# Designing a nanobody against a Pseudomonadota peptidase

The target is a peptidase from Pseudomonadota, possibly a single domain of it.

Target sequence: MLCGAGPAPADEDHLQARALVEAGVILPLERILDQVAAEHPGRVLEVEFEREQGRYVYEIELVDDRGRVWELEYDAENAKLLEKERED

Starting nanobody, numbered sequentially along the chain: EVQLLESGGGLVQPGGSLRLSCAASGRYLFYYTLAWFRQAPGKERELVSEITPGGDTNYADSVKGRFTISRDNSKNTLYLQMNSLKPEDTAVYYCNAGLNFFGSTNYYWGQGTLVTVSS

Modelled complex:
């Protein structure tokens, strides 16, 4: 029923993450996933790509081996962890 | 590096059923949201259904209650069970691997399989 959320800001450019990789603006997704697997082993529940405050980020939700749910934010340009937050 | 191959399309009568399959392969396949899209003649490609790595599903309003998406991680296969088919479901159906489909974060596409619903 909903036509979705209202339009994102008019200058939003996260619409085509693969095109940004091909243009060399951000790292390939698999490079970020390598870092996630190395630093935060667990079962992935969701991966999202967003632009936040002028920065491209990958947002990963996962469950660790103790059942805790974490949200991780990685900088898409350099694969550095920006934020780690408990979600449950 | 993800490869997707659809199958199971064909001609079916209104009210009939079909099950589409998408054989998938690739590194980190289980990190992707998998989805079915469709494109009817003369129309824009549209999202039909998606299933996240965690198993959450979403459906277009036009198919809710009739279509069921599922994934079998042991076989790396995505499915779409289509019941109570209508002529307006006629389209080429595409398998997709991506992240956030309302944000248009689509990474990999299959080549499509044709579904025709006609008397």

All structures and binding outcomes here are predictions from modeled complexes, not measurements.

## Design 1

If we swap F to A at position 101 in CDR3, does the binder hold the target any differently?

Prediction: Yes, it loses some hold, so the starting sequence remains the working design. F101 has no steady contact with the target, yet the alanine version cannot be placed with confidence. The contacts do not explain this.

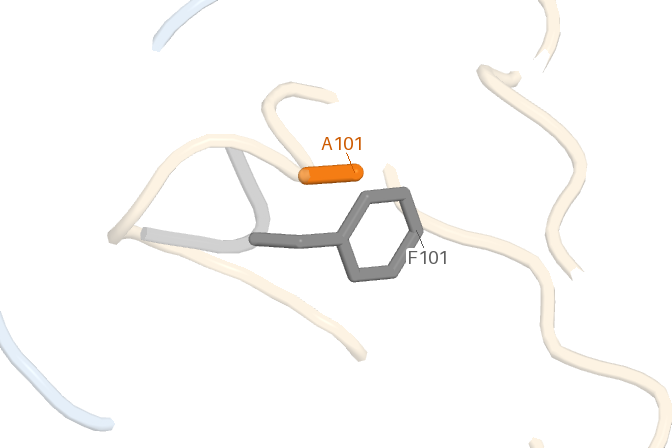
F to A at position 101, with the old side chain gray, the new one orange and no target residue (otherwise blue) close enough to draw. The close-ups each come from a single predicted structure, whose polar contacts are dashed; the text counts only contacts that most of the models share.

## Design 2

How does changing Y to F at position 28 in CDR1 affect binding?

Prediction: Negatively, most likely, and the change is dropped. Y28 lies against target E30, L33 and D34 and hydrogen-bonds to D34. Phenylalanine keeps the ring but gives no reliable pose, suggesting that the hydroxyl helps anchor the loop on this acidic helix.

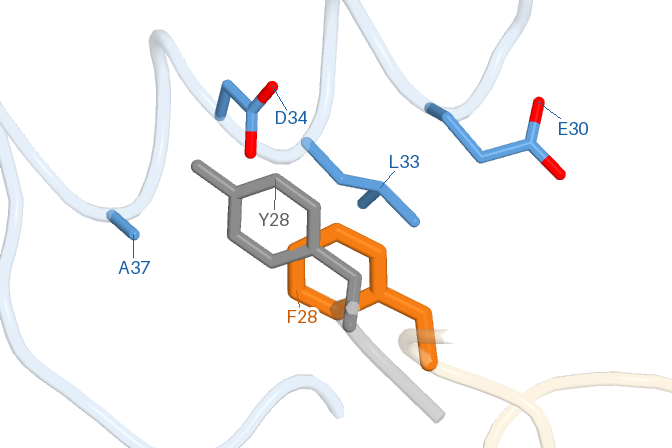
Y to F at position 28, with target E30, L33, D34 and A37.

## Design 3

If we introduce Y to S at position 28 and L to F at position 99, should the binder improve?

Prediction: No, expect a large decline; neither change is kept. Serine removes the ring that covers the target helix. In CDR3, L99 rests on target L29, V47 and Y58, where phenylalanine may be too bulky. The pose becomes uncertain, and either change could be responsible.

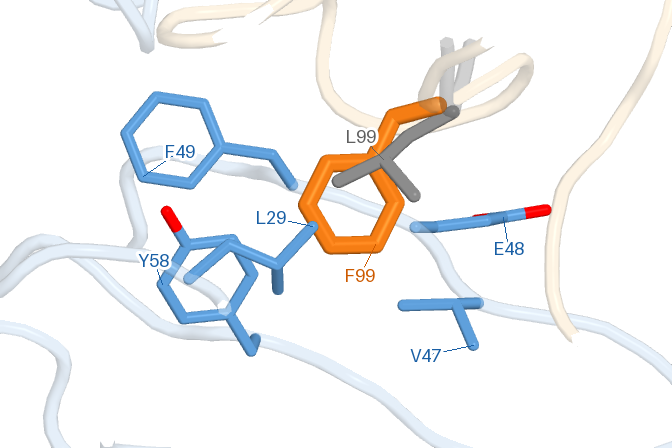
L to F at position 99, with target L29, V47 and Y58.

## Design 4

With Y to F at position 107 in CDR3, does the binder's grip change?

Prediction: Yes, it weakens, and tyrosine stays. Y107 contacts target A17 and L29 and hydrogen-bonds to target Y58. Phenylalanine cannot make that side-chain bond, which may be why no convincing pose emerges.

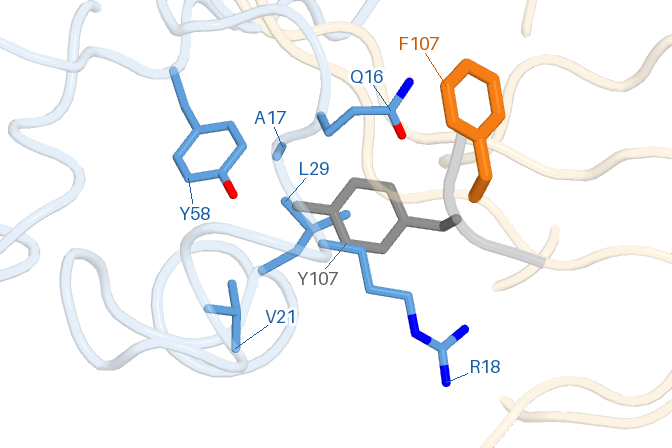
Y to F at position 107, with target A17, L29 and Y58.

## Design 5

How would you describe the impact of L to N at position 99?

Prediction: Strongly negative, most likely, so leucine remains. Asparagine is similar in size but brings a polar amide to the hydrophobic patch of target L29, V47 and Y58. Burying that amide is probably costly, and the binder finds no dependable placement.

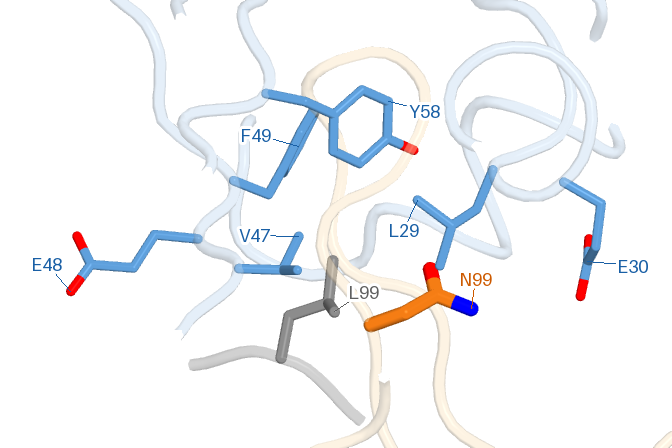
L to N at position 99, with target L29, V47 and Y58.

## Design 6

Should we expect an improvement from N to S at position 100 in CDR3?

Prediction: Yes, improvement is expected, and this becomes the working design. N100 only grazes target F49. Serine sits against target E46, hydrogen-bonds to it, and forms a backbone-to-backbone hydrogen bond with target V47. The smaller side chain plausibly lets the loop approach the edge of this strand. The binder shifts, and its Y108 loses contact with target R18.

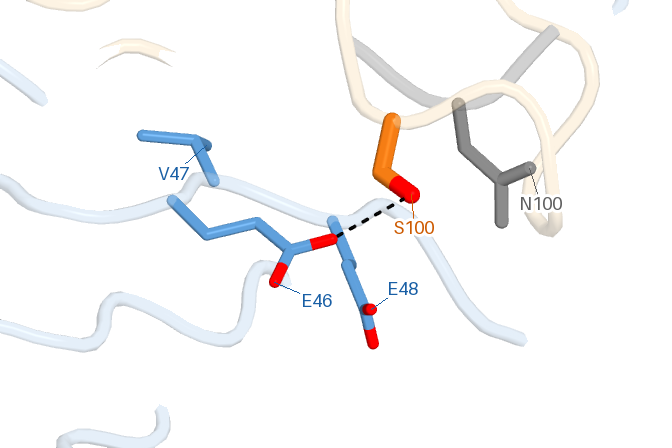
N to S at position 100, with target E46, V47 and E48.

## Design 7

If we swap S to I at position 100 and F to W at position 102, does the binder hold on differently?

Prediction: Yes, it loses some hold, and both changes are dropped. In a shifted pose, I100 touches target E46 and E48 and keeps the backbone bond to V47, but has no hydroxyl to offer E46. Neither ring at position 102 makes steady contact. The lost hydrogen bond is a plausible cause, though tryptophan may contribute.

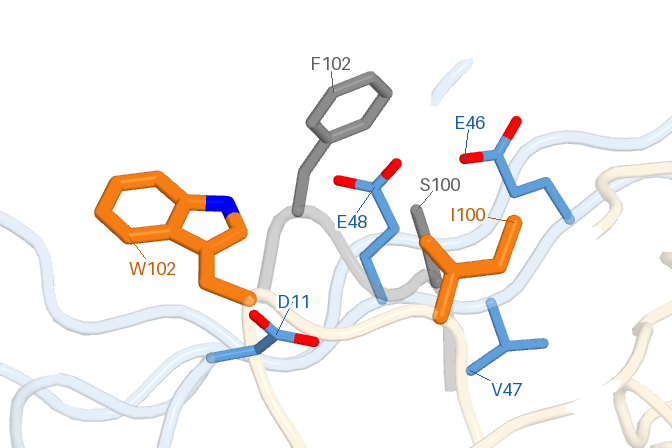
S to I at position 100 and F to W at position 102, with target D11, E46, V47 and E48.

## Design 8

What does R to H at position 27 in CDR1 do to binding?

Prediction: Most likely it does considerable harm, so arginine stays. R27 forms a salt bridge with target D34. Histidine is shorter and mostly uncharged at neutral pH, so it probably cannot sustain that pairing, and the pose is left unresolved.

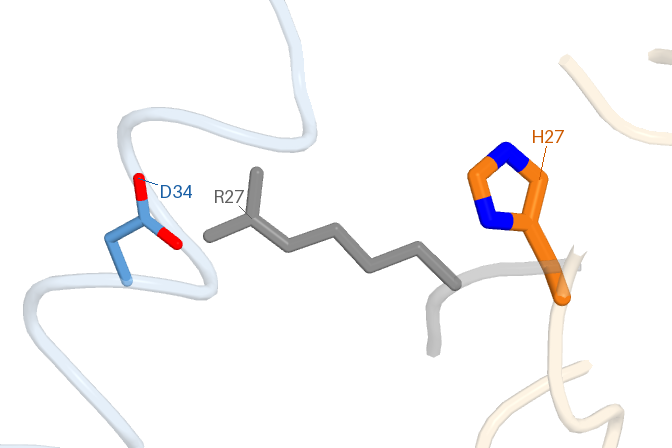
R to H at position 27, with target D34.

## Design 9

If we introduce Y to W at position 31 in CDR1, should the binder improve?

Prediction: No, expect a decline; tyrosine is retained. Y31 lies on target L33, V44 and V47. Tryptophan keeps L33 and V44 and reaches V36 and A37, but leaves V47 as the binder moves. The larger ring may push the binder out of a better fit, despite its new contacts.

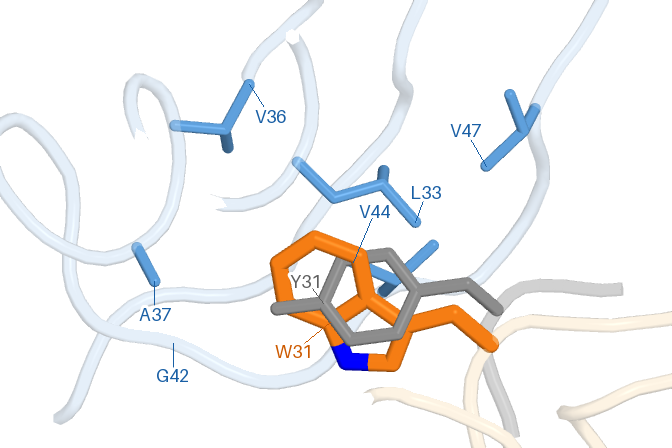
Y to W at position 31, with target L33, V36, A37, V44 and V47.

## Design 10

With Y to D at position 28 and Y to L at position 108, does the binder's hold change?

Prediction: Yes, it weakens greatly, and neither change is kept. Aspartate replaces the ring at position 28 with a negative charge near target E30 and D34. Leucine cannot make the hydrogen bond that Y108, in CDR3, gives target E30. No trustworthy pose results, and the two effects cannot be separated.

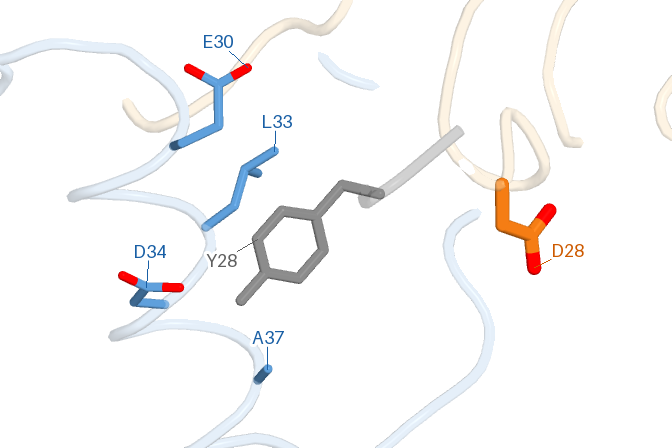
Y to D at position 28, with target E30, L33 and D34.

## Design 11

How would you describe the impact of F to G at position 30 with S to N at position 100?

Prediction: Very negative, most likely, so the working design stands. F30 only brushes target V44, but glycine could loosen CDR1. Asparagine restores the residue that fared worse than serine beside target E46 and V47. Both may contribute to the uncertain pose.

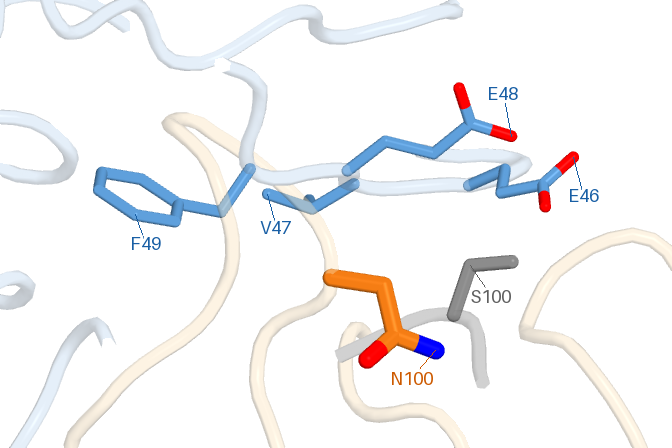
S to N at position 100, with target E46, V47, E48 and F49.

## Design 12

Should Y to R at position 107 improve the binder?

Prediction: No, expect a steep decline; tyrosine stays. Y107 now rests on target R18 and L29, with a backbone hydrogen bond to R18 and another bond to target Y58. Arginine removes the ring and brings a positive charge near R18, either of which could explain why the binder has no clear placement.

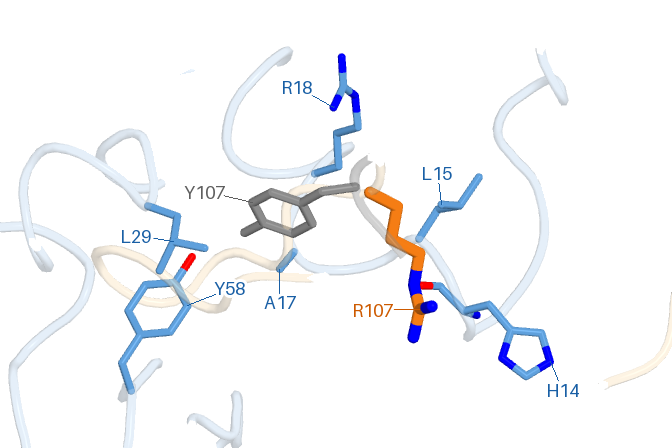
Y to R at position 107, with target A17, R18, L29 and Y58.

## Design 13

If we swap L to V at position 99 and F to N at position 101, does the binder hold on differently?

Prediction: Yes, it holds on better, and both changes enter the working design. L99 touches target V47 and Y58; as the pose shifts, V99 touches L29 and V47, keeping the site hydrophobic. Where F101 has no lasting contact, N101 hydrogen-bonds to the backbone of target L15. Either change, or both, could supply the gain.

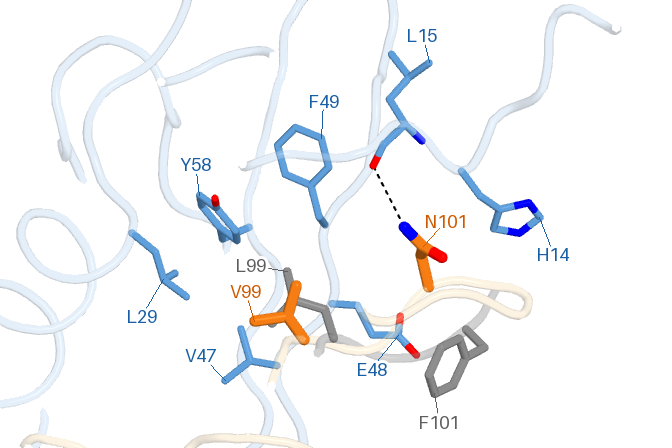
L to V at position 99 and F to N at position 101, with target L15, L29, V47 and Y58.

## Design 14

How do P to Y at position 53 and Y to R at position 108 affect binding?

Prediction: Very badly, most likely, and both are dropped. P53, in CDR2, nestles against target V44, L45 and E46, where tyrosine may not fit. Arginine could in principle pair with target E30, the partner of Y108, but the model settles on no pose. Neither change can be blamed individually.

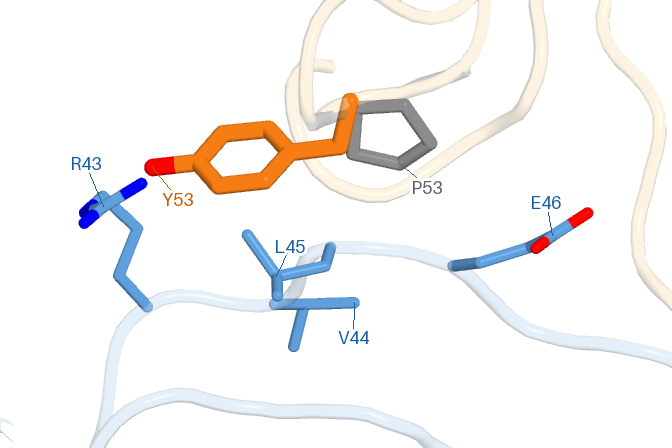
P to Y at position 53, with target V44, L45 and E46.

## Design 15

If we introduce R to M at position 27 and S to R at position 100, should the binder improve?

Prediction: No, expect a large decline; the working design is unchanged. Methionine cannot form the salt bridge to target D34. S100 now lies against target E46 and E48, hydrogen-bonds to E46, and pairs its backbone with V47 and F49. Arginine may crowd this close approach. The pose is unreliable, and either change could be the cause.

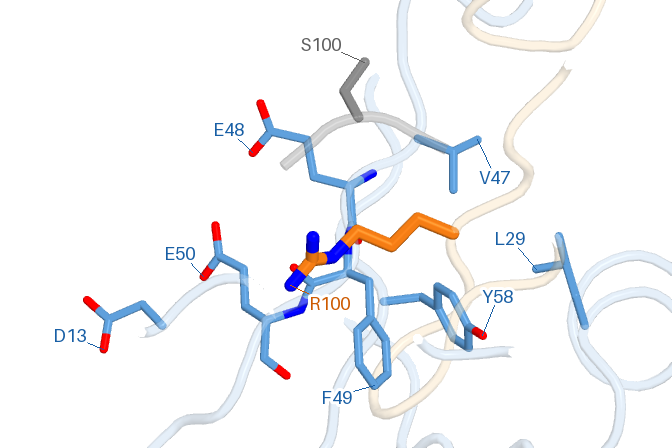
S to R at position 100, with target V47, E48, F49 and E50.

## Design 16

With F to N at position 102 in CDR3, does the binder grip any differently?

Prediction: Yes, it grips better, and this becomes the working design. F102 makes only glancing contact with target H14. Asparagine settles against target Q16 and hydrogen-bonds to the backbone of A17. A compact amide seems to suit this polar spot better than a ring.

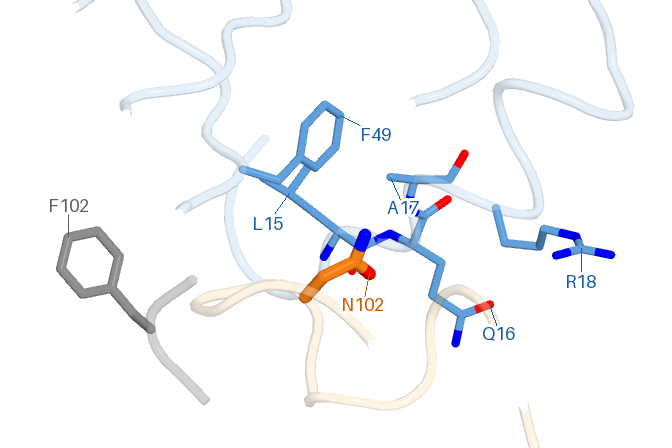
F to N at position 102, with target Q16, A17 and R18.

## Design 17

What is the impact of S to K at position 100?

Prediction: Strongly negative, most likely, so serine stays. Lysine has no steady target contact, giving up serine's ties to target E46 through F49. The binder shifts, and its T52 also leaves E46. Despite the nearby glutamates, close fit appears to matter more here than opposite charge.

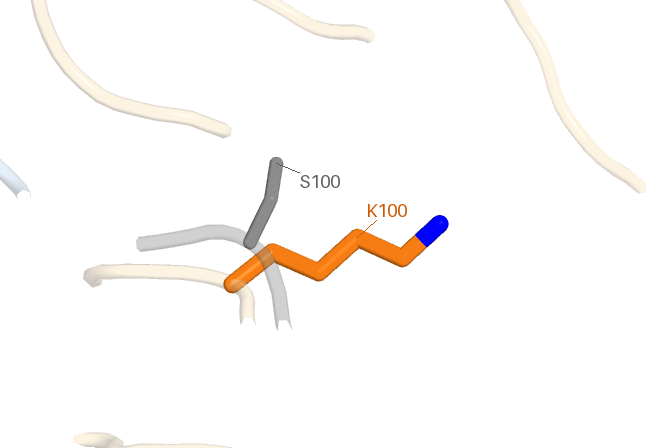
S to K at position 100, with no target residue close enough to draw.

## Design 18

Should we expect Y to D at position 108 to improve the binder?

Prediction: No, expect a sharp decline; tyrosine remains. Y108 hydrogen-bonds to target E30. Aspartate is shorter and would likely repel that glutamate, consistent with the lack of a well-defined pose.

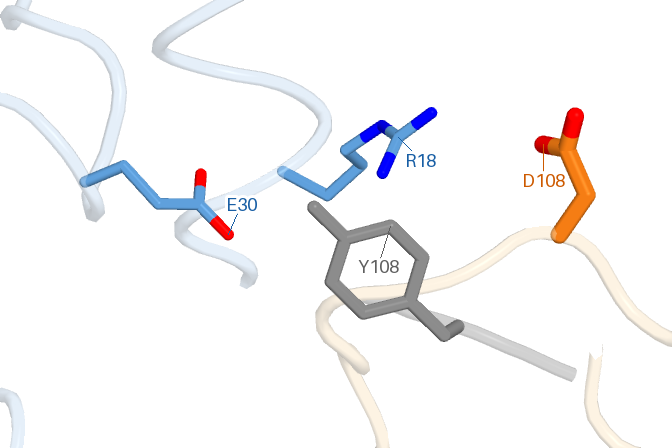
Y to D at position 108, with target R18 and E30.

## Design 19

If we swap R to K at position 27, does the binder hold on differently?

Prediction: Not really; it holds about as before, and the working design keeps arginine. Lysine preserves the salt bridge to target D34, suggesting that a long, positive side chain is what this position needs.

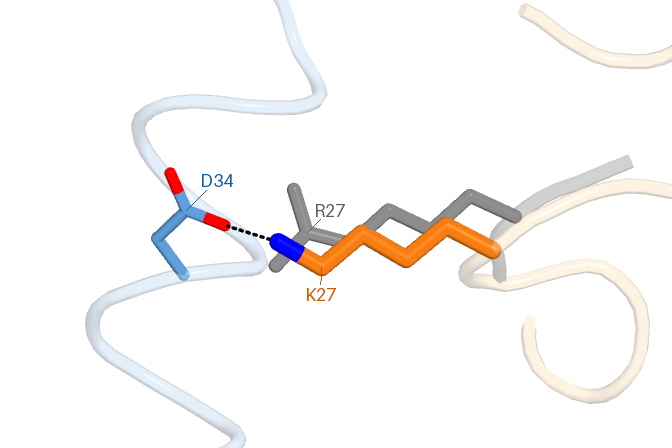
R to K at position 27, with target D34.

## What this target wants

Design 16 is the best overall. Its four changes are all in CDR3: L to V at position 99, N to S at position 100, and F to N at positions 101 and 102. It is predicted to bind far better than the starting nanobody, with moderate confidence in the interface.

Final sequence: EVQLLESGGGLVQPGGSLRLSCAASGRYLFYYTLAWFRQAPGKERELVSEITPGGDTNYADSVKGRFTISRDNSKNTLYLQMNSLKPEDTAVYYCNAGVSNNGSTNYYWGQGTLVTVSS

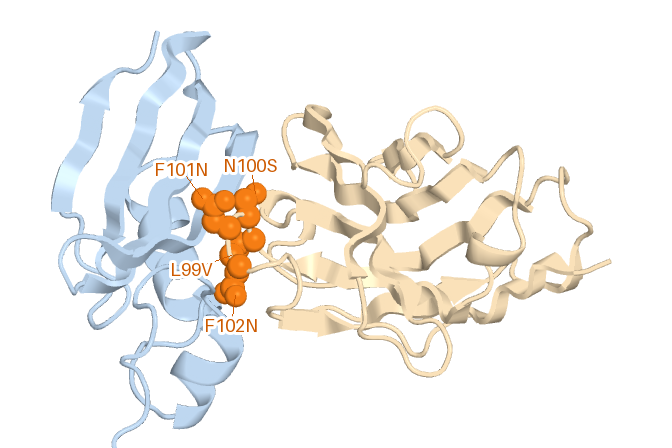
The final complex, with the target pale blue, the binder pale orange and the changed side chains as orange spheres.

Along the target's acidic helix, the predictions favor arginine or lysine at binder position 27 to pair with D34. They also favor tyrosines: binder Y28 hydrogen-bonds to D34, while Y32 and Y108 bond to E30. Binder Y31 covers target L33 and V44, and Y107 spans target A17, R18 and L29 while bonding to Y58.

Along the target strand, the predictions favor compact residues. Binder T52 and P53 sit against it, and G54 bonds to the backbone of target L45. Position 99 suits valine or leucine against target V47. Serine is the best residue tried at position 100, bonding to target E46 while its backbone pairs with V47 and F49. Asparagine at position 102 reaches the backbone of target A17, and the one at position 101 now bonds to target E50, though its own benefit is not isolated.

The predictions argue against losing the charge at binder position 27, the hydroxyls at 28 and 107, or the hydrophobic character of 99. They also disfavor tryptophan at 31, larger side chains at 100, arginine at 107 and aspartate at 108. Acidic as this target is, the models favor a close fit and well-placed hydrogen bonds over added positive charge.